# Side chain by side chain: a minibinder for a thioesterase

The target is 4-hydroxybenzoyl-CoA thioesterase from Bacteroidota.

Target sequence: MEYIEESISVRARFSEVDAMGVVWHGNYLKYFEDGRERLGECCGMSYMNIASHGFFVPIVKVAIDYKSPITFGENIRITCRLIKSRSAKLIHEYEVWNLETDRISCKGRTEQVFLHAENKELELSYPEFYTEWMNQVDWIEG

Starting minibinder: GKISSVVKKDDGNYYAYLYDADSGWLVKEVIINKRFFQGESFVNAALEMVEDVEDLDYDILKEQLREVIAQ

This is the structural model for those sequences.
Amino acid sequence: MEYIEESISVRARFSEVDAMGVVWHGNYLKYFEDGRERLGECCGMSYMNIASHGFFVPIVKVAIDYKSPITFGENIRITCRLIKSRSAKLIHEYEVWNLETDRISCKGRTEQVFLHAENKELELSYPEFYTEWMNQVDWIEG
Amino acid sequence: GKISSVVKKDDGNYYAYLYDADSGWLVKEVIINKRFFQGESFVNAALEMVEDVEDLDYDILKEQLREVIAQ
């Protein structure tokens, strides 16, 4: 398995917790988005870069494994990996760590596809600009 | 064991929720866009995302997945 990854640290806010005092499960997708944005900015392939080439990259599959809670005010680390794929998909894996308890809070996976922005049609192969970028990446072997 | 629930929402996605039967805690959520996964491809995509889950009645889940696409 080949991948690249980046991490970001954030603190859980009061607005992110539910009535039970834990981060509402729907907010984990926002943490995933933060991780993807950090990774894309660091590796030179952000959503803005993809959009500039005329593509939209909607998420089409999500899996979220809830392992342990995060409560108000706790520091967390979000790690996002882009998994190299032979199919024209963006496959990301995530870990969200509760830094206060030193426990994994959540593991996740998202898959995105390339749509032409103009007509919303599915692109079945990697766009050329993306293949060129992938060929320049220093992939980590896992 | 695990209790499964599958629903279709107005946002264009199918949702599968897995709960721990004893605690009621949500342990896994799967979201699949129905535009890109229809019929048996949806069923297969959802089952793939939960293939590592222990103590899950896969026959019940499969039936739930097929029911939601028939709506």

All structures and binding outcomes here are computed by a model rather than measured.

## Round 1: F36R

The binder's loop residue F36 rests against target V60, V113 and L115. Where does F36R belong: stronger binder, weaker binder or no change?

Prediction: No change, so the starting design remains the current lead.

Arginine keeps only target V60, and binder R35 loses its hydrogen bond to the target's K120 backbone. The contacts don't explain why these losses are tolerated.

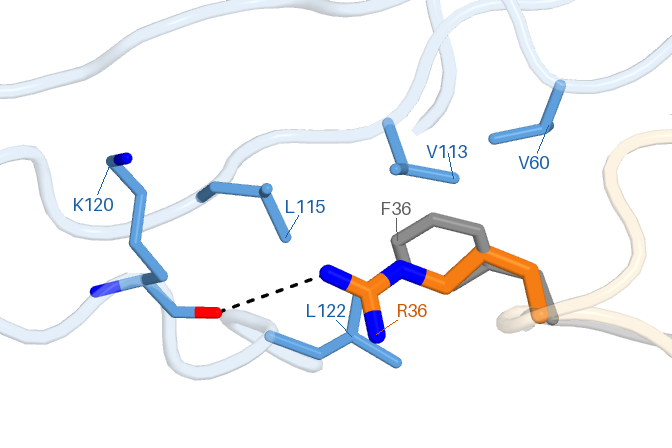
F36R near target V60, V113 and L115, with the old side chain gray, the new one orange and target residues blue. Each close-up shows one of several predicted models, with close polar atoms joined by dashes; a bond that most other predictions lack is treated as absent in the text.

## Round 2: R35H, F36L, M49L

Binder R35 bonds to target K120, F36 covers the hydrophobic patch around target V60, and helix residue M49 meets target K61, A63 and R109. Would R35H, F36L and M49L strengthen binding?

Prediction: No, it would weaken sharply.

H35 has no lasting contact, L36 keeps only target V60, and L49 only target K61. The losses may add up, but no single replacement can be blamed.

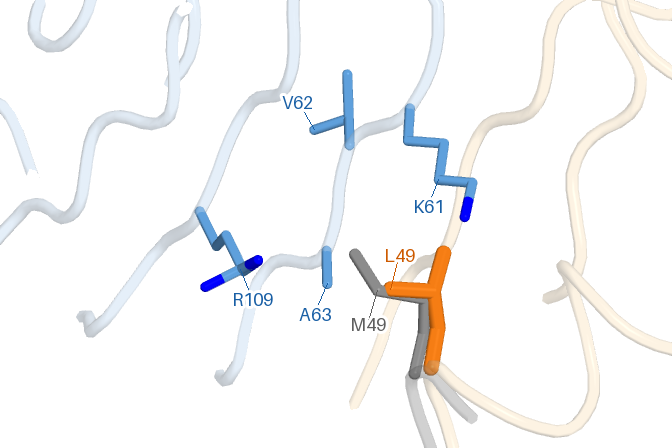
M49L beside target K61, A63 and R109.

## Round 3: E29K, V30A, E48D

On the binder's third strand, E29 hydrogen-bonds to target I64 and Y66, while V30 grazes target V62 and A63. Helix residue E48 forms a salt bridge with target K61. If only improved binders make the cut, does E29K with V30A and E48D qualify?

Prediction: It doesn't; binding drops steeply.

K29 keeps the backbone bond to target I64 and lies against H25 and Y66, but no longer hydrogen-bonds to Y66. A30 remains peripheral, D48 loses the bridge, and binder M49 leaves target R109. The lost polar contacts are possible causes.

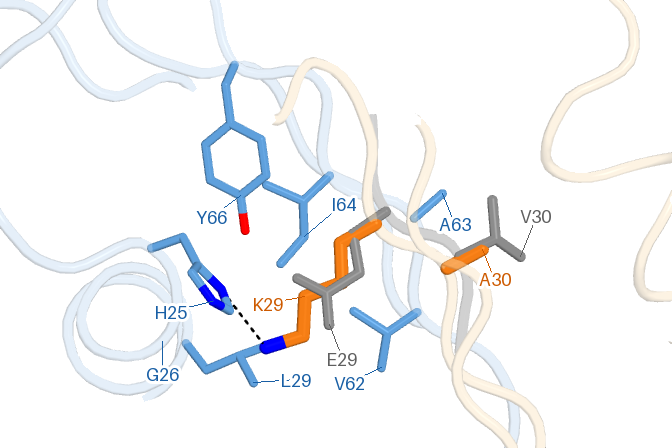
E29K and V30A near target H25, V62, I64 and Y66.

## Round 4: I31F, F37Y, M49I

Binder strand residue I31 meets target V62 through backbone and side chain. Loop residue F37 touches target V60 and K61, and M49 spans target K61, A63 and R109. What do I31F, F37Y and M49I do to binding?

Prediction: They impair it severely.

F31 spreads across target I59 to V62, and Y37 keeps its partners. However, I49 only skims the target, and binder E48 loses its salt bridge. The added bulk may fit poorly despite touching more.

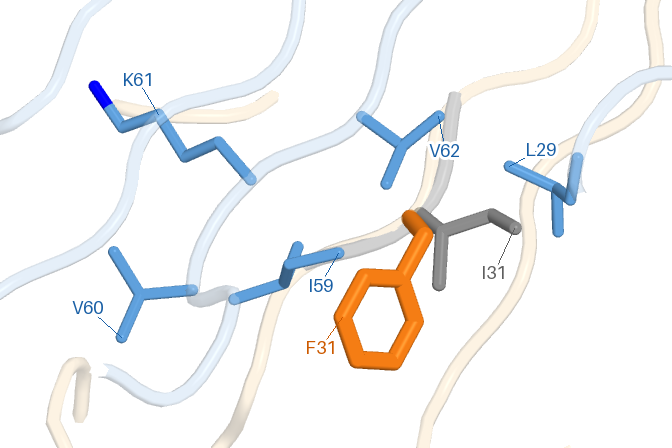
I31F with target L29 and I59 through V62.

## Round 5: M49I

Say we build in only M49I, replacing the binder methionine that reaches target K61, A63 and R109. Gain, loss or no real change in binding?

Prediction: No real change.

Isoleucine holds target K61 and A63, so the R109 contact looks dispensable. Round 4's decline probably involves I31F, F37Y or the combination.

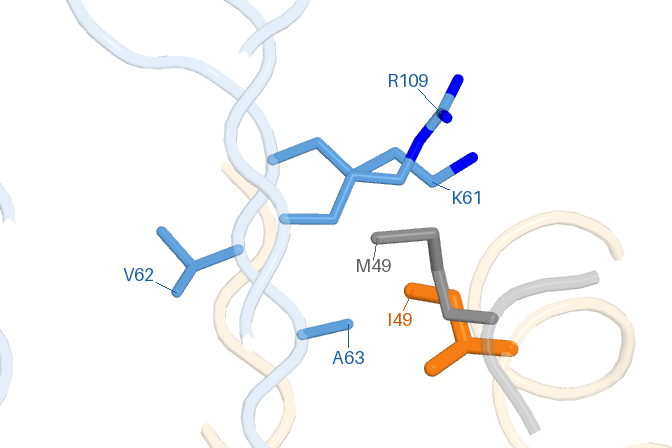
M49I beside target K61, A63 and R109.

## Round 6: V6E, W25D, N33S

V6, on the binder's first strand, has no regular target partner. Loop residue W25 brushes target Y66 and P69, and strand residue N33 sits against target V60, bonded backbone to backbone. Is binding better after V6E, W25D and N33S, or not?

Prediction: Not better; it's far worse.

The model cannot place this binder reliably, so its contacts are unknown. Swapping hydrophobic side chains for acids could disturb either the fold or the interface.

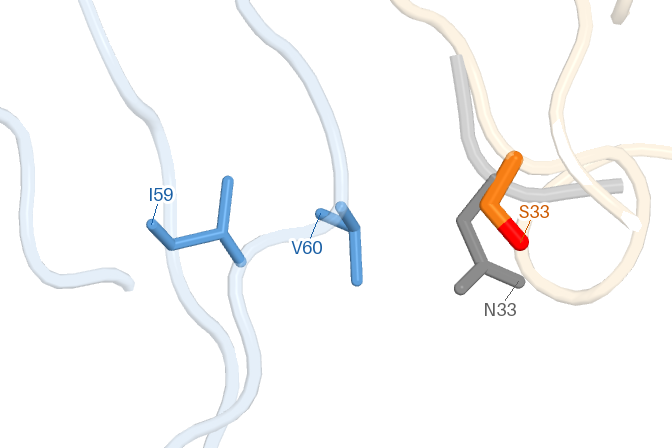
N33S, overlaid on the current lead's pose, near target I59 and V60.

## Round 7: E29I, I32R, E48Q

Binder E29 bonds to target I64 and Y66, while strand residue I32 and helix residue E48 both engage target K61. Do E29I, I32R and E48Q make a stronger, weaker or unchanged binder?

Prediction: A much weaker binder.

No trustworthy arrangement of the complex emerges. Adding a positive charge and removing a negative one near target K61 may be unfavorable, and isoleucine cannot supply glutamate's side-chain hydrogen bond.

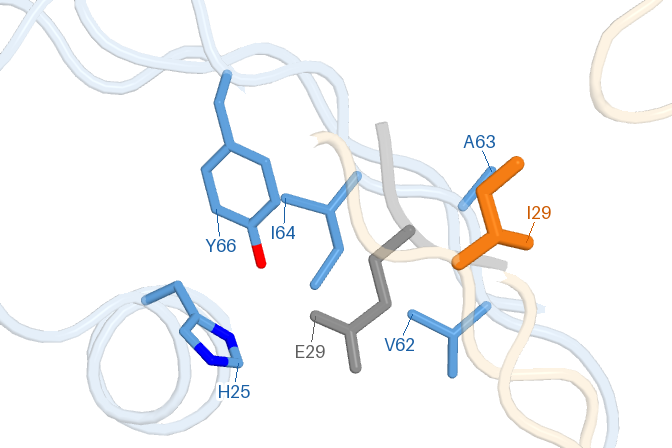
E29I, overlaid on the current lead's pose, near target H25, I64 and Y66.

## Round 8: I31A

Binder I31 pairs with the backbone of target V62 and presses its side chain against that residue. If the binder carried I31A, would binding get stronger?

Prediction: No, it would weaken greatly.

The backbone bond survives, but the packing disappears, as does binder M49's contact with target R109. Strand pairing here seems to need support from a well-fitting hydrophobic side chain.

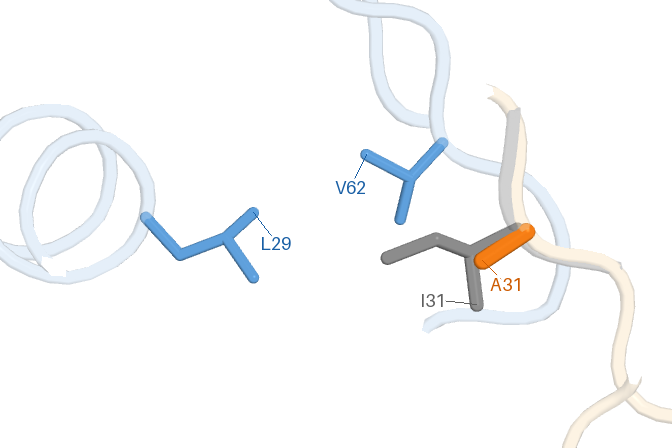
I31A near target L29 and V62.

## Round 9: E48D

The binder's E48 pairs its charge with target K61. With a budget only for variants that improve binding, does E48D qualify?

Prediction: It doesn't; binding is flat.

The shorter acid loses the salt bridge at no apparent cost. That points to E29K, V30A or a combined effect as the trouble in round 3.

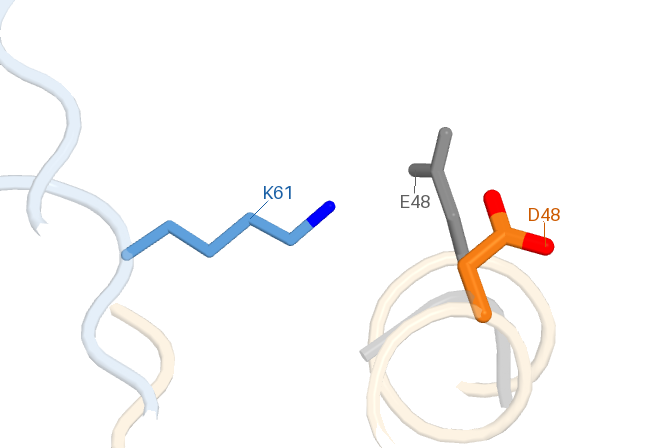
E48D and target K61.

## Round 10: W25D

Binder W25 makes only glancing contact with target Y66 and P69. What does W25D alone do to binding?

Prediction: It impairs binding heavily.

Aspartate finds no stable partner, though losing such light contact hardly explains the drop. An aromatic ring may support the binder's loop, or a negative charge may be unwelcome here. This replacement could be enough to account for round 6.

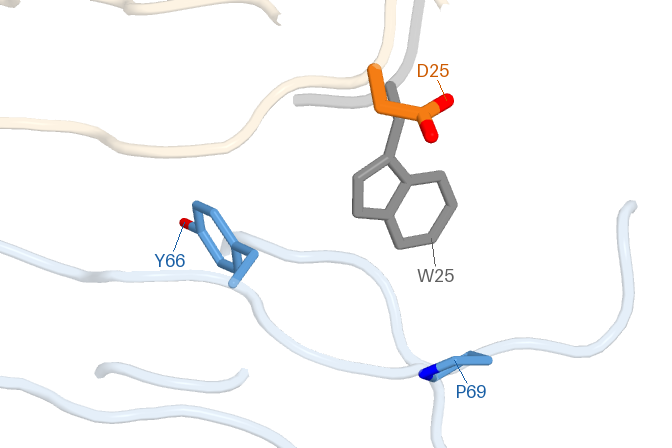
W25D near target Y66 and P69.

## Round 11: K28I, E29I, E48W

Binder strand residue K28 forms a salt bridge with target D65, E29 bonds to target I64 and Y66, and E48 pairs with target K61. Say we introduce K28I, E29I and E48W: gain, loss or no real change?

Prediction: A large loss of binding.

The binder's position is too uncertain to read contacts from. All three replacements trade charge for hydrophobic bulk, which plausibly leaves polar target groups without partners.

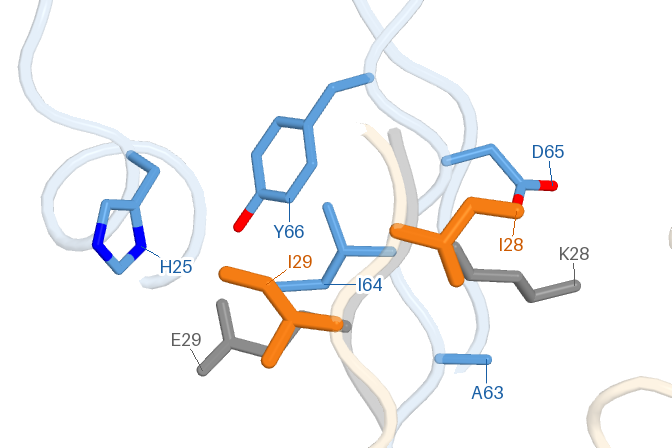
E29I and K28I, overlaid on the current lead's pose, near target H25, D65 and Y66.

## Round 12: K8S, S41A, E51S

K8 lies on the binder's first strand, S41 in its first helix and E51 in a loop. None consistently touches the target. Is binding better after K8S, S41A and E51S, or not?

Prediction: Better, yes. This variant becomes the current lead.

The new residues also stay off the target. Elsewhere, binder N33 gains a hydrogen bond to the target's I59 backbone and F36 reaches target P58, while E48 and M49 release target K61 and R109, respectively. The benefit is probably indirect, perhaps through alanine's preference for helices, but none of these replacements is tested alone.

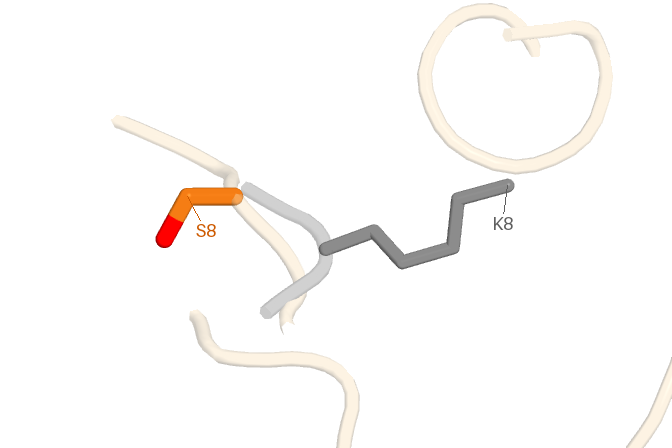
K8S, with no target residue close enough to draw.

## Round 13: V30W

On the binder's pairing strand, V30 just skims target V62 and A63. Which bin fits V30W: stronger, weaker or no change?

Prediction: Weaker binder.

Tryptophan settles against target A63, and binder F36 gains target L122. However, binder E29 stops packing against target Y66, and the recently gained contacts with target I59 and P58 vanish. Accommodating the large ring may shift the strand.

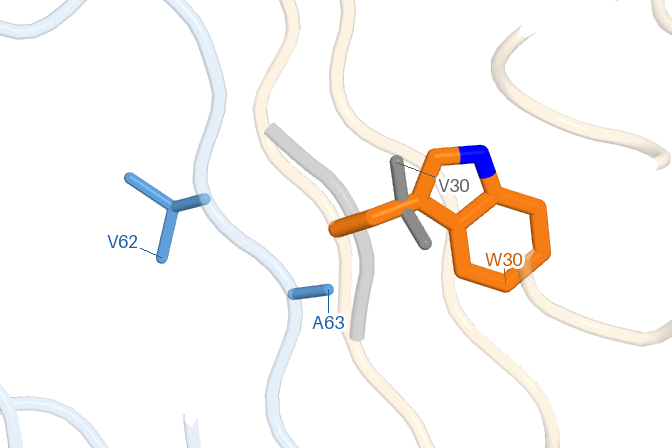
V30W beside target V62 and A63.

## Round 14: K28M

Binder K28 lies along target D65 and complements its charge. Would K28M make binding stronger?

Prediction: No, it would become much weaker.

Methionine still touches target D65 but cannot form the salt bridge. Binder N33 also loses its bond to target I59, while I32 and E48 regain target K61. Since methionine roughly preserves lysine's shape, the missing positive charge is the likeliest cause.

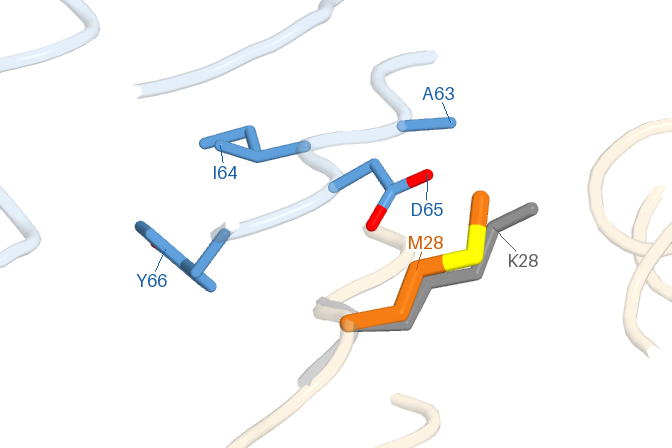
K28M near target I64, D65 and Y66.

## Round 15: A45E

In the current lead, helix residue A45 scarcely reaches target K61. If we keep only variants that improve binding, does A45E qualify?

Prediction: It qualifies; binding goes up, and A45E joins the current lead.

Glutamate lies against target K61 and forms a salt bridge with it, although binder F36 and M49 lose target P58 and V62, respectively. Position 45 may present an acid to this lysine more effectively than position 48 does.

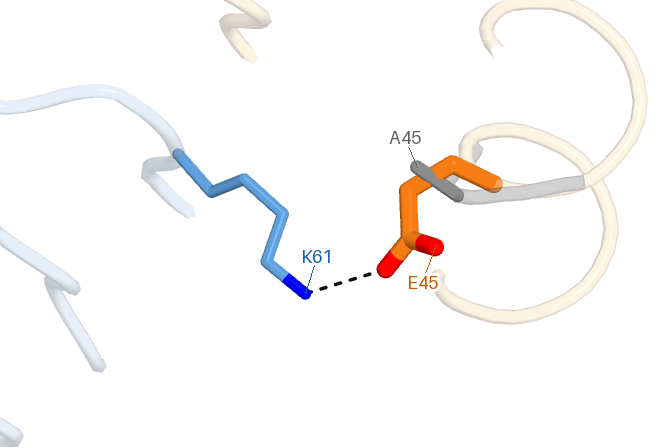
A45E and target K61.

## Round 16: W25Y, R35Y, E45A

Binder W25 now rests on target S68 and P69, R35 bonds to the target's K120 backbone, and E45 pairs with target K61. How do W25Y, R35Y and E45A affect binding?

Prediction: They impair it.

Y25 has no persistent contact, Y35 merely brushes target K120, and A45 gives up the salt bridge, though binder F36 recovers target P58. Undoing the previous round's replacement probably contributes to the decline.

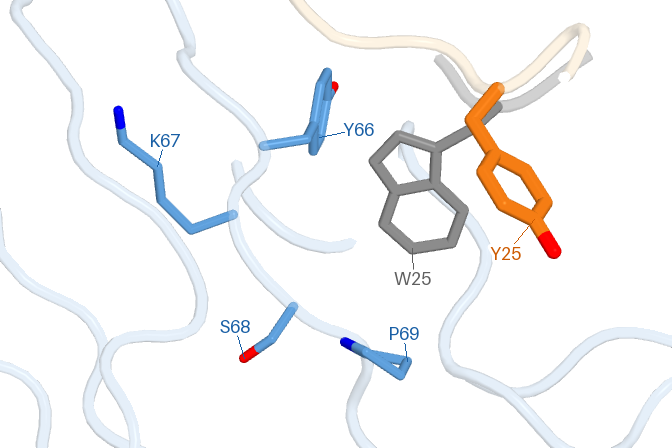
W25Y near target Y66, S68 and P69.

## Round 17: W25Y

Say we make W25Y by itself, changing the binder ring that lies against target S68 and P69. Gain, loss or no real change in binding?

Prediction: No real change, so the current lead keeps W25.

Tyrosine loses those contacts, and binder D52 no longer sits near the like-charged target D65. Set beside W25D, this suggests that an uncharged aromatic residue matters more than those particular contacts.

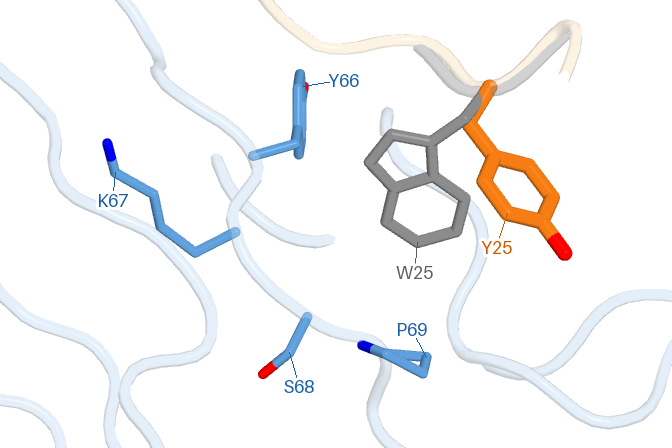
W25Y alongside target Y66 through P69.

## Round 18: V27I, K28W, R35D

Binder strand residue V27 pairs with the backbone of target Y66, K28 bridges to target D65, and R35 bonds to target K120. Is binding better after V27I, K28W and R35D, or not?

Prediction: Not better; it's much worse.

I27 keeps the backbone bond, W28 touches target D65 without a salt bridge, and D35 disengages. Binder W25 also loses target S68, and D52 moves away from target D65. Given K28M, losing the lysine is a likely contributor.

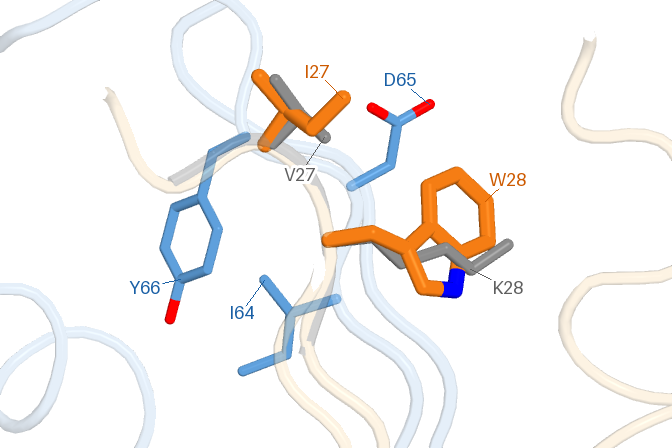
K28W and V27I near target I64, D65 and Y66.

## What this target wants from a binder

The best design comes from round 15 and carries K8S, S41A, A45E and E51S. It is predicted to bind far better than the start, with a confidently modelled interface.

Final sequence: GKISSVVSKDDGNYYAYLYDADSGWLVKEVIINKRFFQGEAFVNEALEMVSDVEDLDYDILKEQLREVIAQ

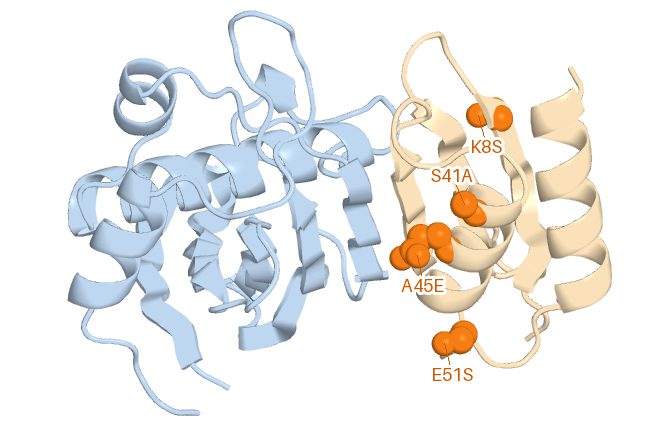
The final complex, with the target pale blue, the binder pale orange and side chains that differ from the start as orange spheres.

The predictions favor a binder strand that pairs with the target's own, with backbone hydrogen bonds from binder V27, E29, I31 and N33 to target Y66, I64, V62 and V60, respectively. Along that strand, they favor a positive charge at 28 facing target D65, valine over tryptophan at 30, and a hydrophobic isoleucine at 31. Glutamate at 29, which hydrogen-bonds to target H25 and Y66 in the final model, looks worth keeping, though it is never replaced alone.

Around the strand, the predictions favor an aromatic residue at binder position 25 and an acid at 45 facing target K61. The binder's R35, F36 and F37 loop engages target K120 and the patch around V60, while S8, A41 and S51 help as a group without direct contact. There is some latitude at binder positions 36, 48 and 49, where F36R, E48D and M49I are each tolerated in the starting design.

The clearest predicted changes to avoid are removing the charge at 28, shrinking 31 to alanine, putting aspartate at 25 and crowding 30 with a large ring.